Target, a DUF7674 domain-containing protein from Hymenobacter: MISPTHVKEFLVSHFPELAPELNVPENQHSLPRQLRIFAVFTQQAAEEGSLTTLKECLVVADLLRAEDEQLAHAIQNTYLRGLHFKQNAYSAQLARLLMPTQLYAVFARN

Starting design, a 65-residue minibinder: MAEKIRKAIEEGGGDPDIIVAAFLMLAEKEGLSIEEARKLAEKHFKDLPEVKEKAEEVLDEMEKN

Predicted complex (target, then binder):
Amino acid sequence: MISPTHVKEFLVSHFPELAPELNVPENQHSLPRQLRIFAVFTQQAAEEGSLTTLKECLVVADLLRAEDEQLAHAIQNTYLRGLHFKQNAYSAQLARLLMPTQLYAVFARN
Amino acid sequence: MAEKIRKAIEEGGGDPDIIVAAFLMLAEKEGLSIEEARKLAEKHFKDLPEVKEKAEEVLDEMEKN
Repeated sequence: MISPTHVKEFLVSHFPELAPELNVPENQHSLPRQLRIFAVFTQQAAEEGSLTTLKECLVVADLLRAEDEQLAHAIQNTYLRGLHFKQNAYSAQLARLLMPTQLYAVFARN
Repeated sequence: MAEKIRKAIEEGGGDPDIIVAAFLMLAEKEGLSIEEARKLAEKHFKDLPEVKEKAEEVLDEMEKN
């Protein structure tokens, strides 16, 4: 079970390169700041064409969304809003192709 | 173009979603129309029926907009 207070550790376990930024004092106890960092990391993977990393990010986001109602709201309102996948027809299809079904349902409604 | 598509297939590691996503990013970078992308998918994915079917589904959805 992933509680809102353990999101940083969960993200670092999947993406160790986020540890320096997530462990900055301003970020390490703030769920919104942690999810904004994660959204930026996800968007960078998309822009760089790192599609395996991008898919892993989206799977992790869906896991967090499913664990807890507070996390579901944070994923919807912070993480997904930080993604820029609706800018053209091709980038919109990346979301459709790579997001788990329930995450995509939330993303498509935003 | 053929070599770039071949690389996208290799980097997908057998995952049709990633292969098609890589293909779409390439099509965008090259400025292809949907019809041009469809012809390339037909040519290069003919031996990968799951990938071809998914690519055609996505391109069909793009045309509805």

All structures and binding changes described here are a computational model's predictions, not experimental observations.

## Round 1: position 62

Glutamine in place of the binder's Met62, in helix 4, was predicted to improve binding. Methionine had packed against the target's Ala89, Tyr90 and Gln93. Glutamine kept the tyrosine contact and hydrogen-bonded to the Ala89 backbone and to Gln93, while the binder's Glu28 gained hydrogen bonding to the target's Ser91. These polar contacts may have helped in this setting. The variant became the current lead.

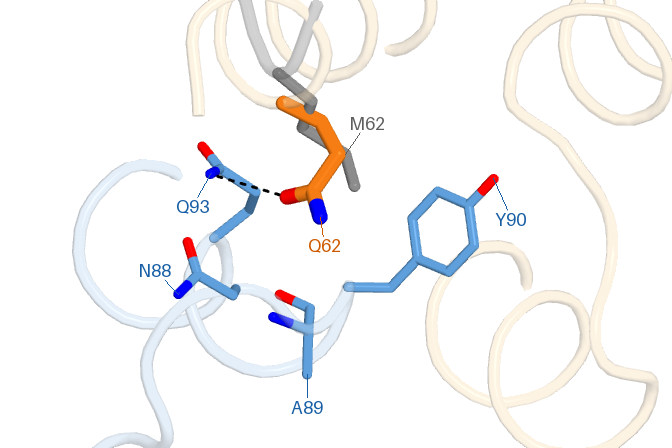
Glutamine in place of Met62 near the target's Ala89, Tyr90 and Gln93, with the old side chain gray, the new one orange and target residues blue. Here and below, any dashes link polar atoms that lie close in one sampled model; the description keeps to bonds found in a majority of the models.

## Round 2: positions 18, 21 and 32

With asparagine in place of Ile18, aspartate in place of Ala21 and threonine in place of Leu32, predicted binding was greatly reduced. No reliable bound arrangement emerged. In helix 2, Ile18 had rested on the target's Leu51 and Lys55, and Ala21 on Leu51 and Leu98. The binder's loop residue Leu32 had made a backbone hydrogen bond to the target's Tyr90. Polar groups facing leucines are a plausible cause, though the substitutions cannot be judged separately.

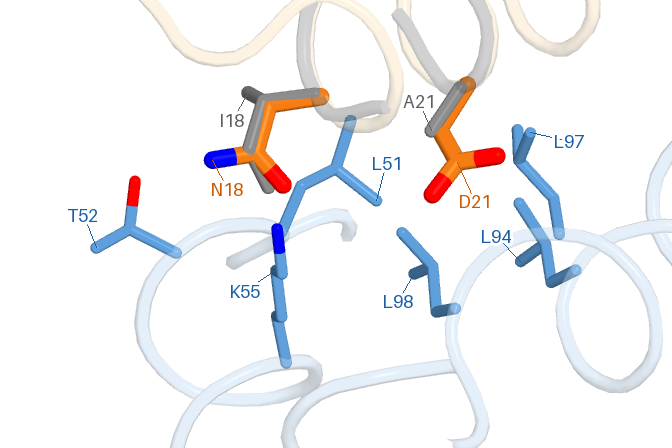
Asparagine in place of Ile18 and aspartate in place of Ala21, laid onto the earlier pose near the target's Leu51, Lys55 and Leu98.

## Round 3: position 21

Lysine in place of Ala21 ranked far lower. The model could not place this binder with confidence. Alanine's methyl group had fitted against the target's Leu51 and Leu98, a hydrophobic spot that probably has neither room for a long side chain nor a partner for its charge.

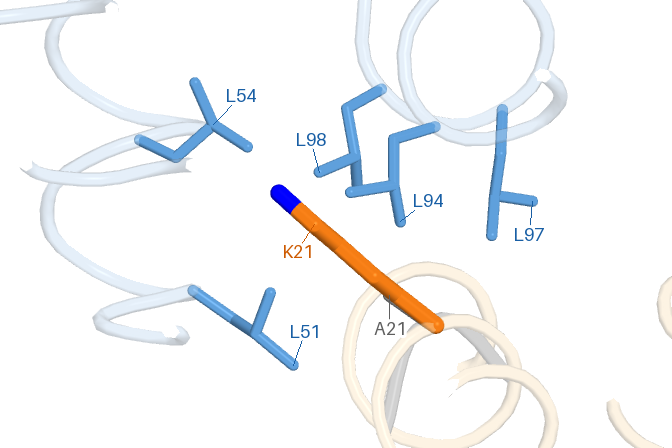
Lysine in place of Ala21, laid onto the earlier pose near the target's Leu51, Leu94 and Leu98.

## Round 4: position 24

Tryptophan in place of Leu24, in helix 2, was predicted to impair binding severely. The indole kept leucine's contact with the target's Tyr90 and also reached Gln93. However, the binder's Ile18 and Ala21 came away from the target's Leu51, and its Ala27 left Tyr90. The large ring may have shifted the helix out of its seat.

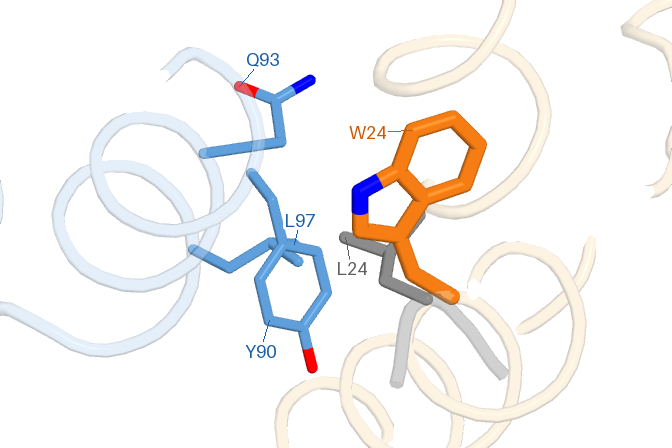
Tryptophan in place of Leu24, with the target's Tyr90, Gln93 and Leu97.

## Round 5: position 37

Serine in place of Ala37, in helix 3, was inferior by the score. Alanine had only grazed the target's Tyr90, and serine made no lasting contact. The binder's Ile18, Ala27 and Glu28 also lost contacts. Serine favors helices less than alanine does, so the cost may have arisen within the binder's own fold.

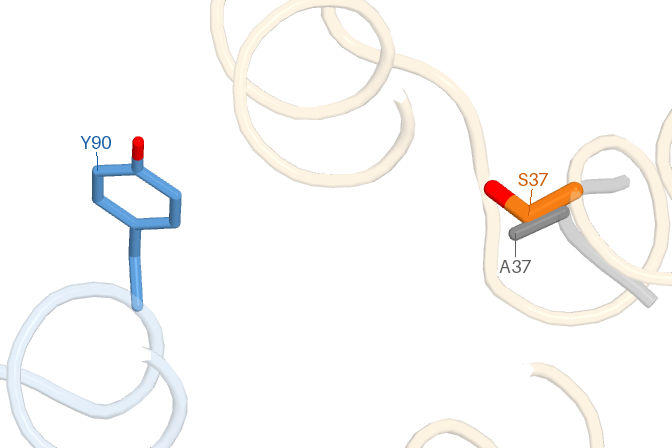
Serine in place of Ala37, with the target's Tyr90.

## Round 6: position 28

For leucine in place of Glu28, in helix 2, the predicted effect was strongly negative. Glutamate had packed on the target's Tyr90 and hydrogen-bonded to Ser91 and to the backbone of both residues. Leucine kept only the packing. Exposed backbone needs polar partners, a role that a hydrocarbon side chain cannot fill, which probably contributed to the drop.

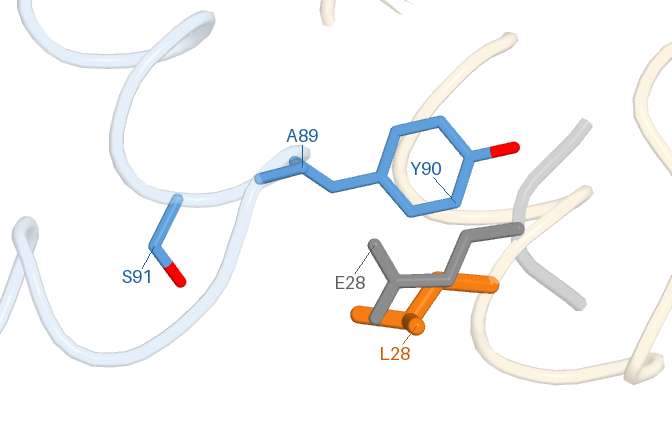
Leucine in place of Glu28, with the target's Ala89, Tyr90 and Ser91.

## Round 7: position 58

Alanine in place of Val58, in helix 4, ranked higher. Both side chains packed on the target's Gln93, and the binder's Ile18 picked up a contact with the target's Thr52. Alanine is smaller and a better helix former than branched valine, so it may have let the binder settle more comfortably. This variant became the current lead, with Gln62 and Ala58 carried forward.

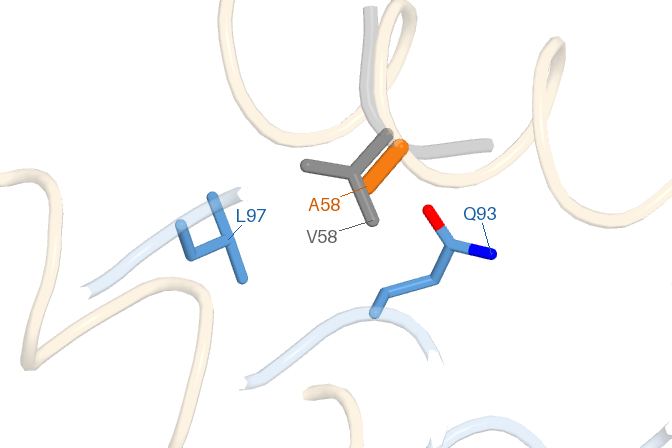
Alanine in place of Val58, with the target's Gln93 and Leu97.

## Round 8: positions 27, 28 and 58

Isoleucine in place of Ala27, glutamine in place of Glu28 and valine in place of Ala58 were together predicted to impair binding greatly. Position 27 lost its hold on the target's Tyr90. Gln28 still packed on that tyrosine but, despite being polar, made none of glutamate's hydrogen bonds. Val58 touched the target's Gln93 and Leu97, yet it undid the previous round's favorable substitution. Any of these changes could have contributed.

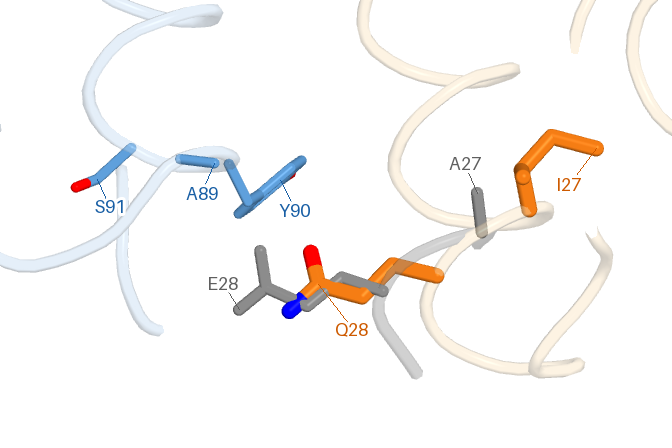
Glutamine in place of Glu28 and isoleucine in place of Ala27, with the target's Ala89, Tyr90 and Ser91.

## Round 9: positions 17, 21 and 24

A variant with glutamate in place of Asp17, phenylalanine in place of Ala21 and isoleucine in place of Leu24 was far inferior by the score. Its position on the target was left uncertain. In the current lead, Asp17 formed a salt bridge with the target's Lys55, Ala21 touched Leu98, and Leu24 lay against Tyr90 and Gln93. Crowding at position 21 would agree with round 3, but that substitution was not isolated.

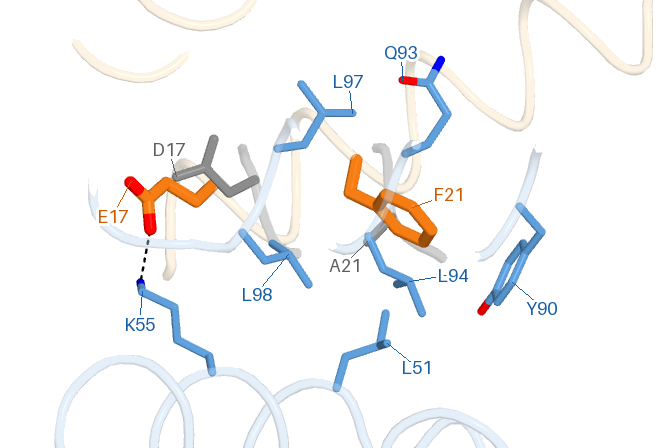
Phenylalanine in place of Ala21 and glutamate in place of Asp17, with target residues including Leu51, Lys55 and Leu98.

## Round 10: position 28

Leucine in place of Glu28, now alongside Ala58, again ranked far lower. Packing on the target's Tyr90 survived, but the hydrogen bonds to Tyr90 and Ser91 did not. The backbone of the binder's Ser33 and Ile34 also stopped bonding to Tyr90, suggesting that glutamate helped organize the surrounding contacts.

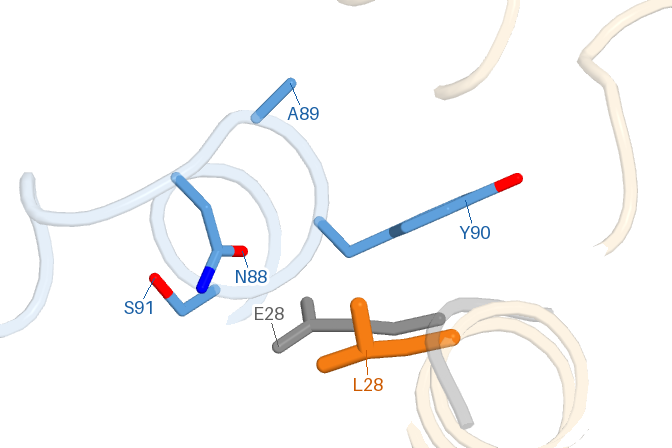
Leucine in place of Glu28, with the target's Asn88, Ala89, Tyr90 and Ser91.

## Round 11: position 24

With valine in place of Leu24, predicted binding was sharply reduced. The shorter side chain no longer reached the target's Tyr90 or Gln93 and merely brushed Leu97. The binder's Glu28 also lost its hydrogen bonds to the target backbone. Taken with the tryptophan result, this suggested a site suited to leucine's size and shape.

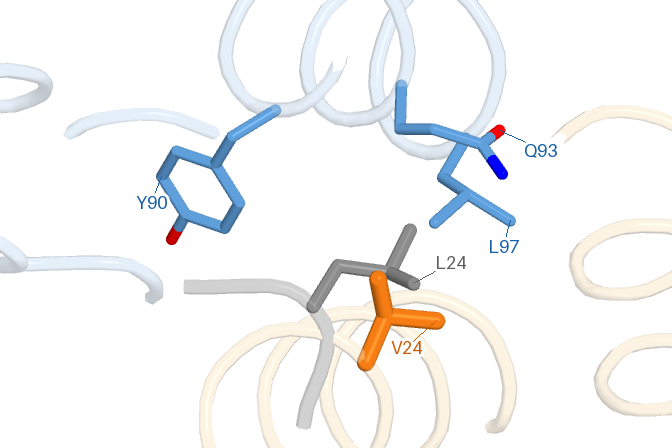
Valine in place of Leu24, with the target's Tyr90, Gln93 and Leu97.

## Round 12: position 25

Histidine in place of Met25, in helix 2, had a large negative predicted effect. Methionine had packed on the target's Leu94, whereas histidine lay against Tyr90 and hydrogen-bonded to it. Meanwhile, the binder's Ala27 left that tyrosine and its Glu28 let go of the target backbone. A rigid, polar ring probably fitted here less well than a flexible, nonpolar chain.

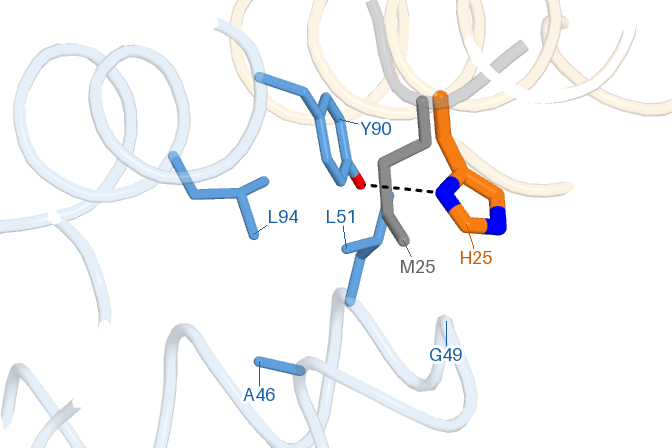
Histidine in place of Met25, with the target's Gly49, Leu51, Tyr90 and Leu94.

## Round 13: position 11

Aspartate in place of Glu11, in helix 1, left predicted binding essentially unchanged. Glutamate had made only glancing contact with the target's Gly49 and Leu51, so shortening it while keeping the charge apparently gave up little. The current lead kept Glu11.

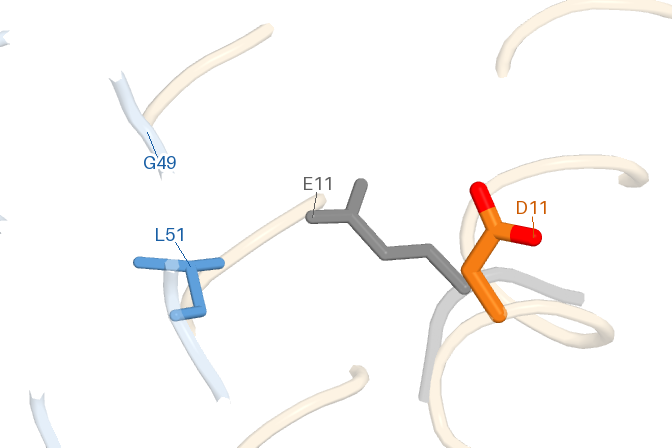
Aspartate in place of Glu11, with the target's Gly49 and Leu51.

## Round 14: position 15

Serine in place of Asp15, in the loop before helix 2, was predicted to impair binding markedly. Aspartate had formed a salt bridge with the target's Lys55, while serine had no stable contact. The binder's Asp17 lost its own bridge to that lysine, and its Ile18 left the target's Thr52 and Lys55. The charge at position 15 thus seemed to anchor this end of the helix.

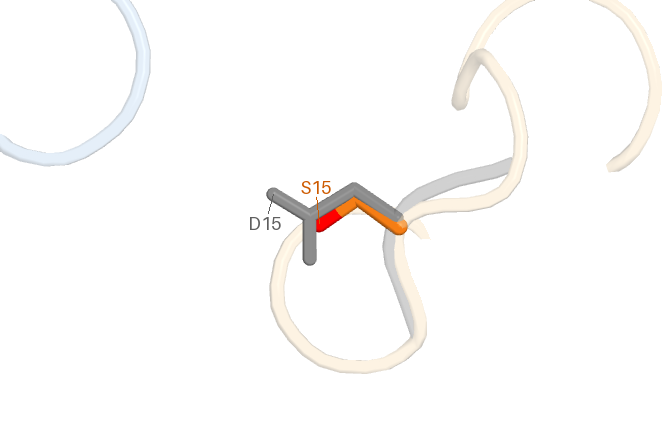
Serine in place of Asp15, with the old binder laid onto the new pose and no target residue close enough to draw.

## Round 15: position 28

Methionine in place of Glu28 was much inferior by the score. Like leucine, it packed on the target's Tyr90 without reproducing the hydrogen bonds, and the binder's Leu32 lost its backbone bond to that tyrosine. Length and flexibility apparently could not stand in for the carboxylate.

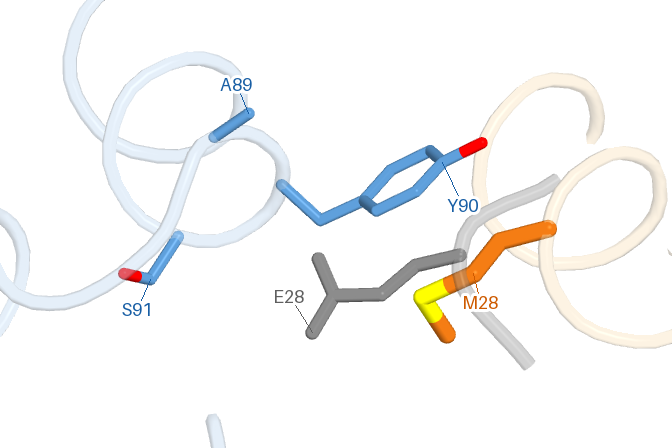
Methionine in place of Glu28, with the target's Ala89, Tyr90 and Ser91.

## Round 16: position 27

The predicted effect of tryptophan in place of Ala27, in helix 2, was heavily negative. Alanine had touched the target's Tyr90, but tryptophan found no consistent partner, and the neighboring Glu28 lost its bonds to the target backbone. As with isoleucine earlier, the added bulk may have disturbed the fit around the tyrosine.

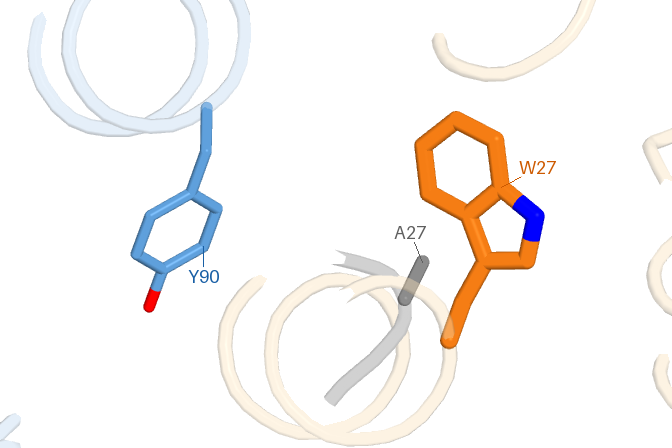
Tryptophan in place of Ala27, with the target's Tyr90.

## Round 17: position 25

Phenylalanine in place of Met25 ranked lower. The ring exchanged the target's Leu94 for Glu48, Gly49 and Tyr90, while the binder's Asp17, Ile18 and Ala27 lost contacts. The penalty was smaller than histidine's, consistent with a site that prefers nonpolar groups but accommodates rings poorly.

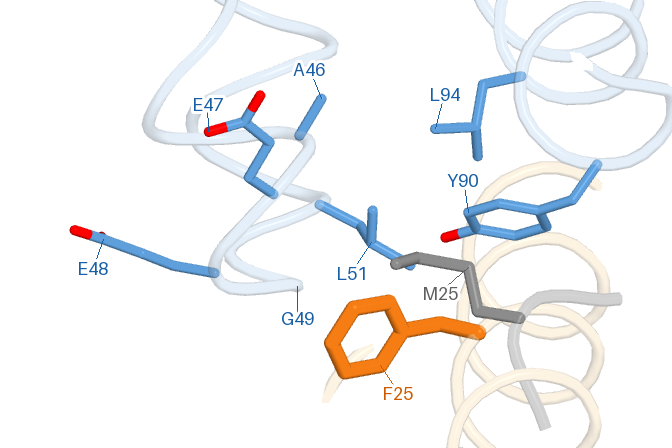
Phenylalanine in place of Met25, with the target's Glu48, Gly49, Tyr90 and Leu94.

## Round 18: positions 11, 28 and 61

Predicted binding was reduced by phenylalanine in place of Glu11, alanine in place of Glu28 and tryptophan in place of Glu61. Phe11 packed on the target's Leu51, while Ala28 made no steady contact. In helix 4, Trp61 traded glutamate's salt bridge with the target's Arg96 for packing on Ala92, Gln93 and Arg96, and the binder's Glu57 paired with the arginine instead. The drop was milder than in other rounds that removed Glu28, so the new packing may have partly compensated.

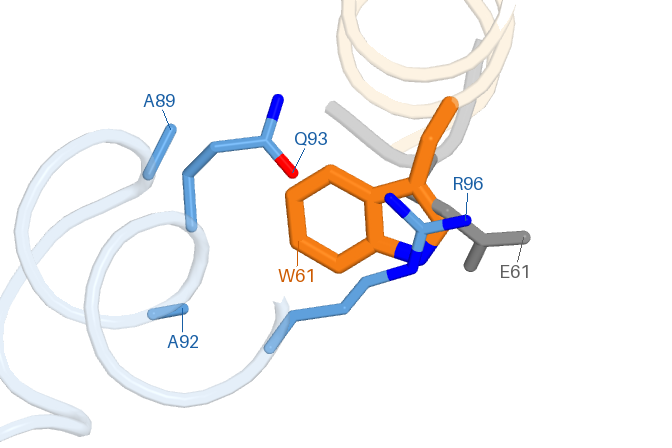
Tryptophan in place of Glu61, with the target's Ala92, Gln93 and Arg96.

## Round 19: positions 18, 22 and 62

Leucine in place of Ile18, lysine in place of Ala22 and methionine in place of Gln62 were predicted to improve binding greatly. Leu18 kept the target's Leu51 and Thr52 but not Lys55. Lys22, also in helix 2, packed on Leu51, which alanine had scarcely reached, presumably using its hydrocarbon stem. Met62 gave up glutamine's hydrogen bonds and packed on the target's Ala89, Tyr90 and Gln93.

Elsewhere, the binder's Glu57 formed a salt bridge with the target's Arg96, and its Asp17 moved from the target's Lys55 to Leu97. No substitution can take sole credit, and since glutamine had ranked higher in round 1, methionine may have been either helpful in this setting or merely tolerated. This variant became the current lead.

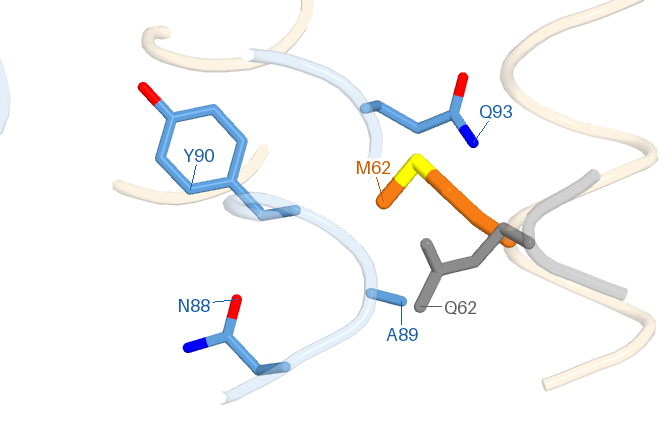
Methionine in place of Gln62, with the target's Ala89, Tyr90 and Gln93.

## The resulting design

The round 19 variant was the best overall and ranked far higher than the start, with a confidently predicted interface. It differed from the starting binder by Leu18, Lys22 and Ala58, position 62 having returned to methionine.

Final sequence: MAEKIRKAIEEGGGDPDLIVAKFLMLAEKEGLSIEEARKLAEKHFKDLPEVKEKAEEALDEMEKN

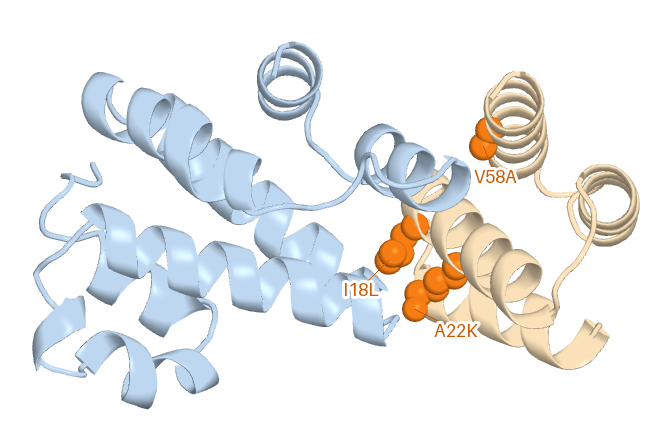
The whole final complex, with the target pale blue, the binder pale orange and the side chains that differ from the start as orange spheres.

## What the target wants

The predictions favored a binder whose helix 2 covered the target's hydrophobic surface around Leu51, Tyr90, Leu97 and Leu98 with closely fitted side chains. These were Val20, a small Ala21, a medium-sized Leu24 and a flexible Met25, with Leu18 and Lys22 beside the target's Leu51 in the best combination. On helix 4, alanine was preferred to valine at position 58, against the target's Gln93. Position 62 accepted methionine or glutamine.

Acidic residues were favored around this patch. The binder's Asp15 paired with the target's Lys55, and its Glu57 with Arg96, although Glu57 was never varied. Every variant lacking Glu28 ranked lower, but in the final model this residue only packed on the target's Tyr90, so hydrogen bonding may not be its whole role.

The predictions argued against bulk or charge at binder position 21, bulk at 27, a larger or smaller residue at 24, rings at 25, serine at 37, and giving up the carboxylate at 15 or 28. Large aromatics that reached additional target residues tended to cost contacts elsewhere, so a close fit was favored over added size.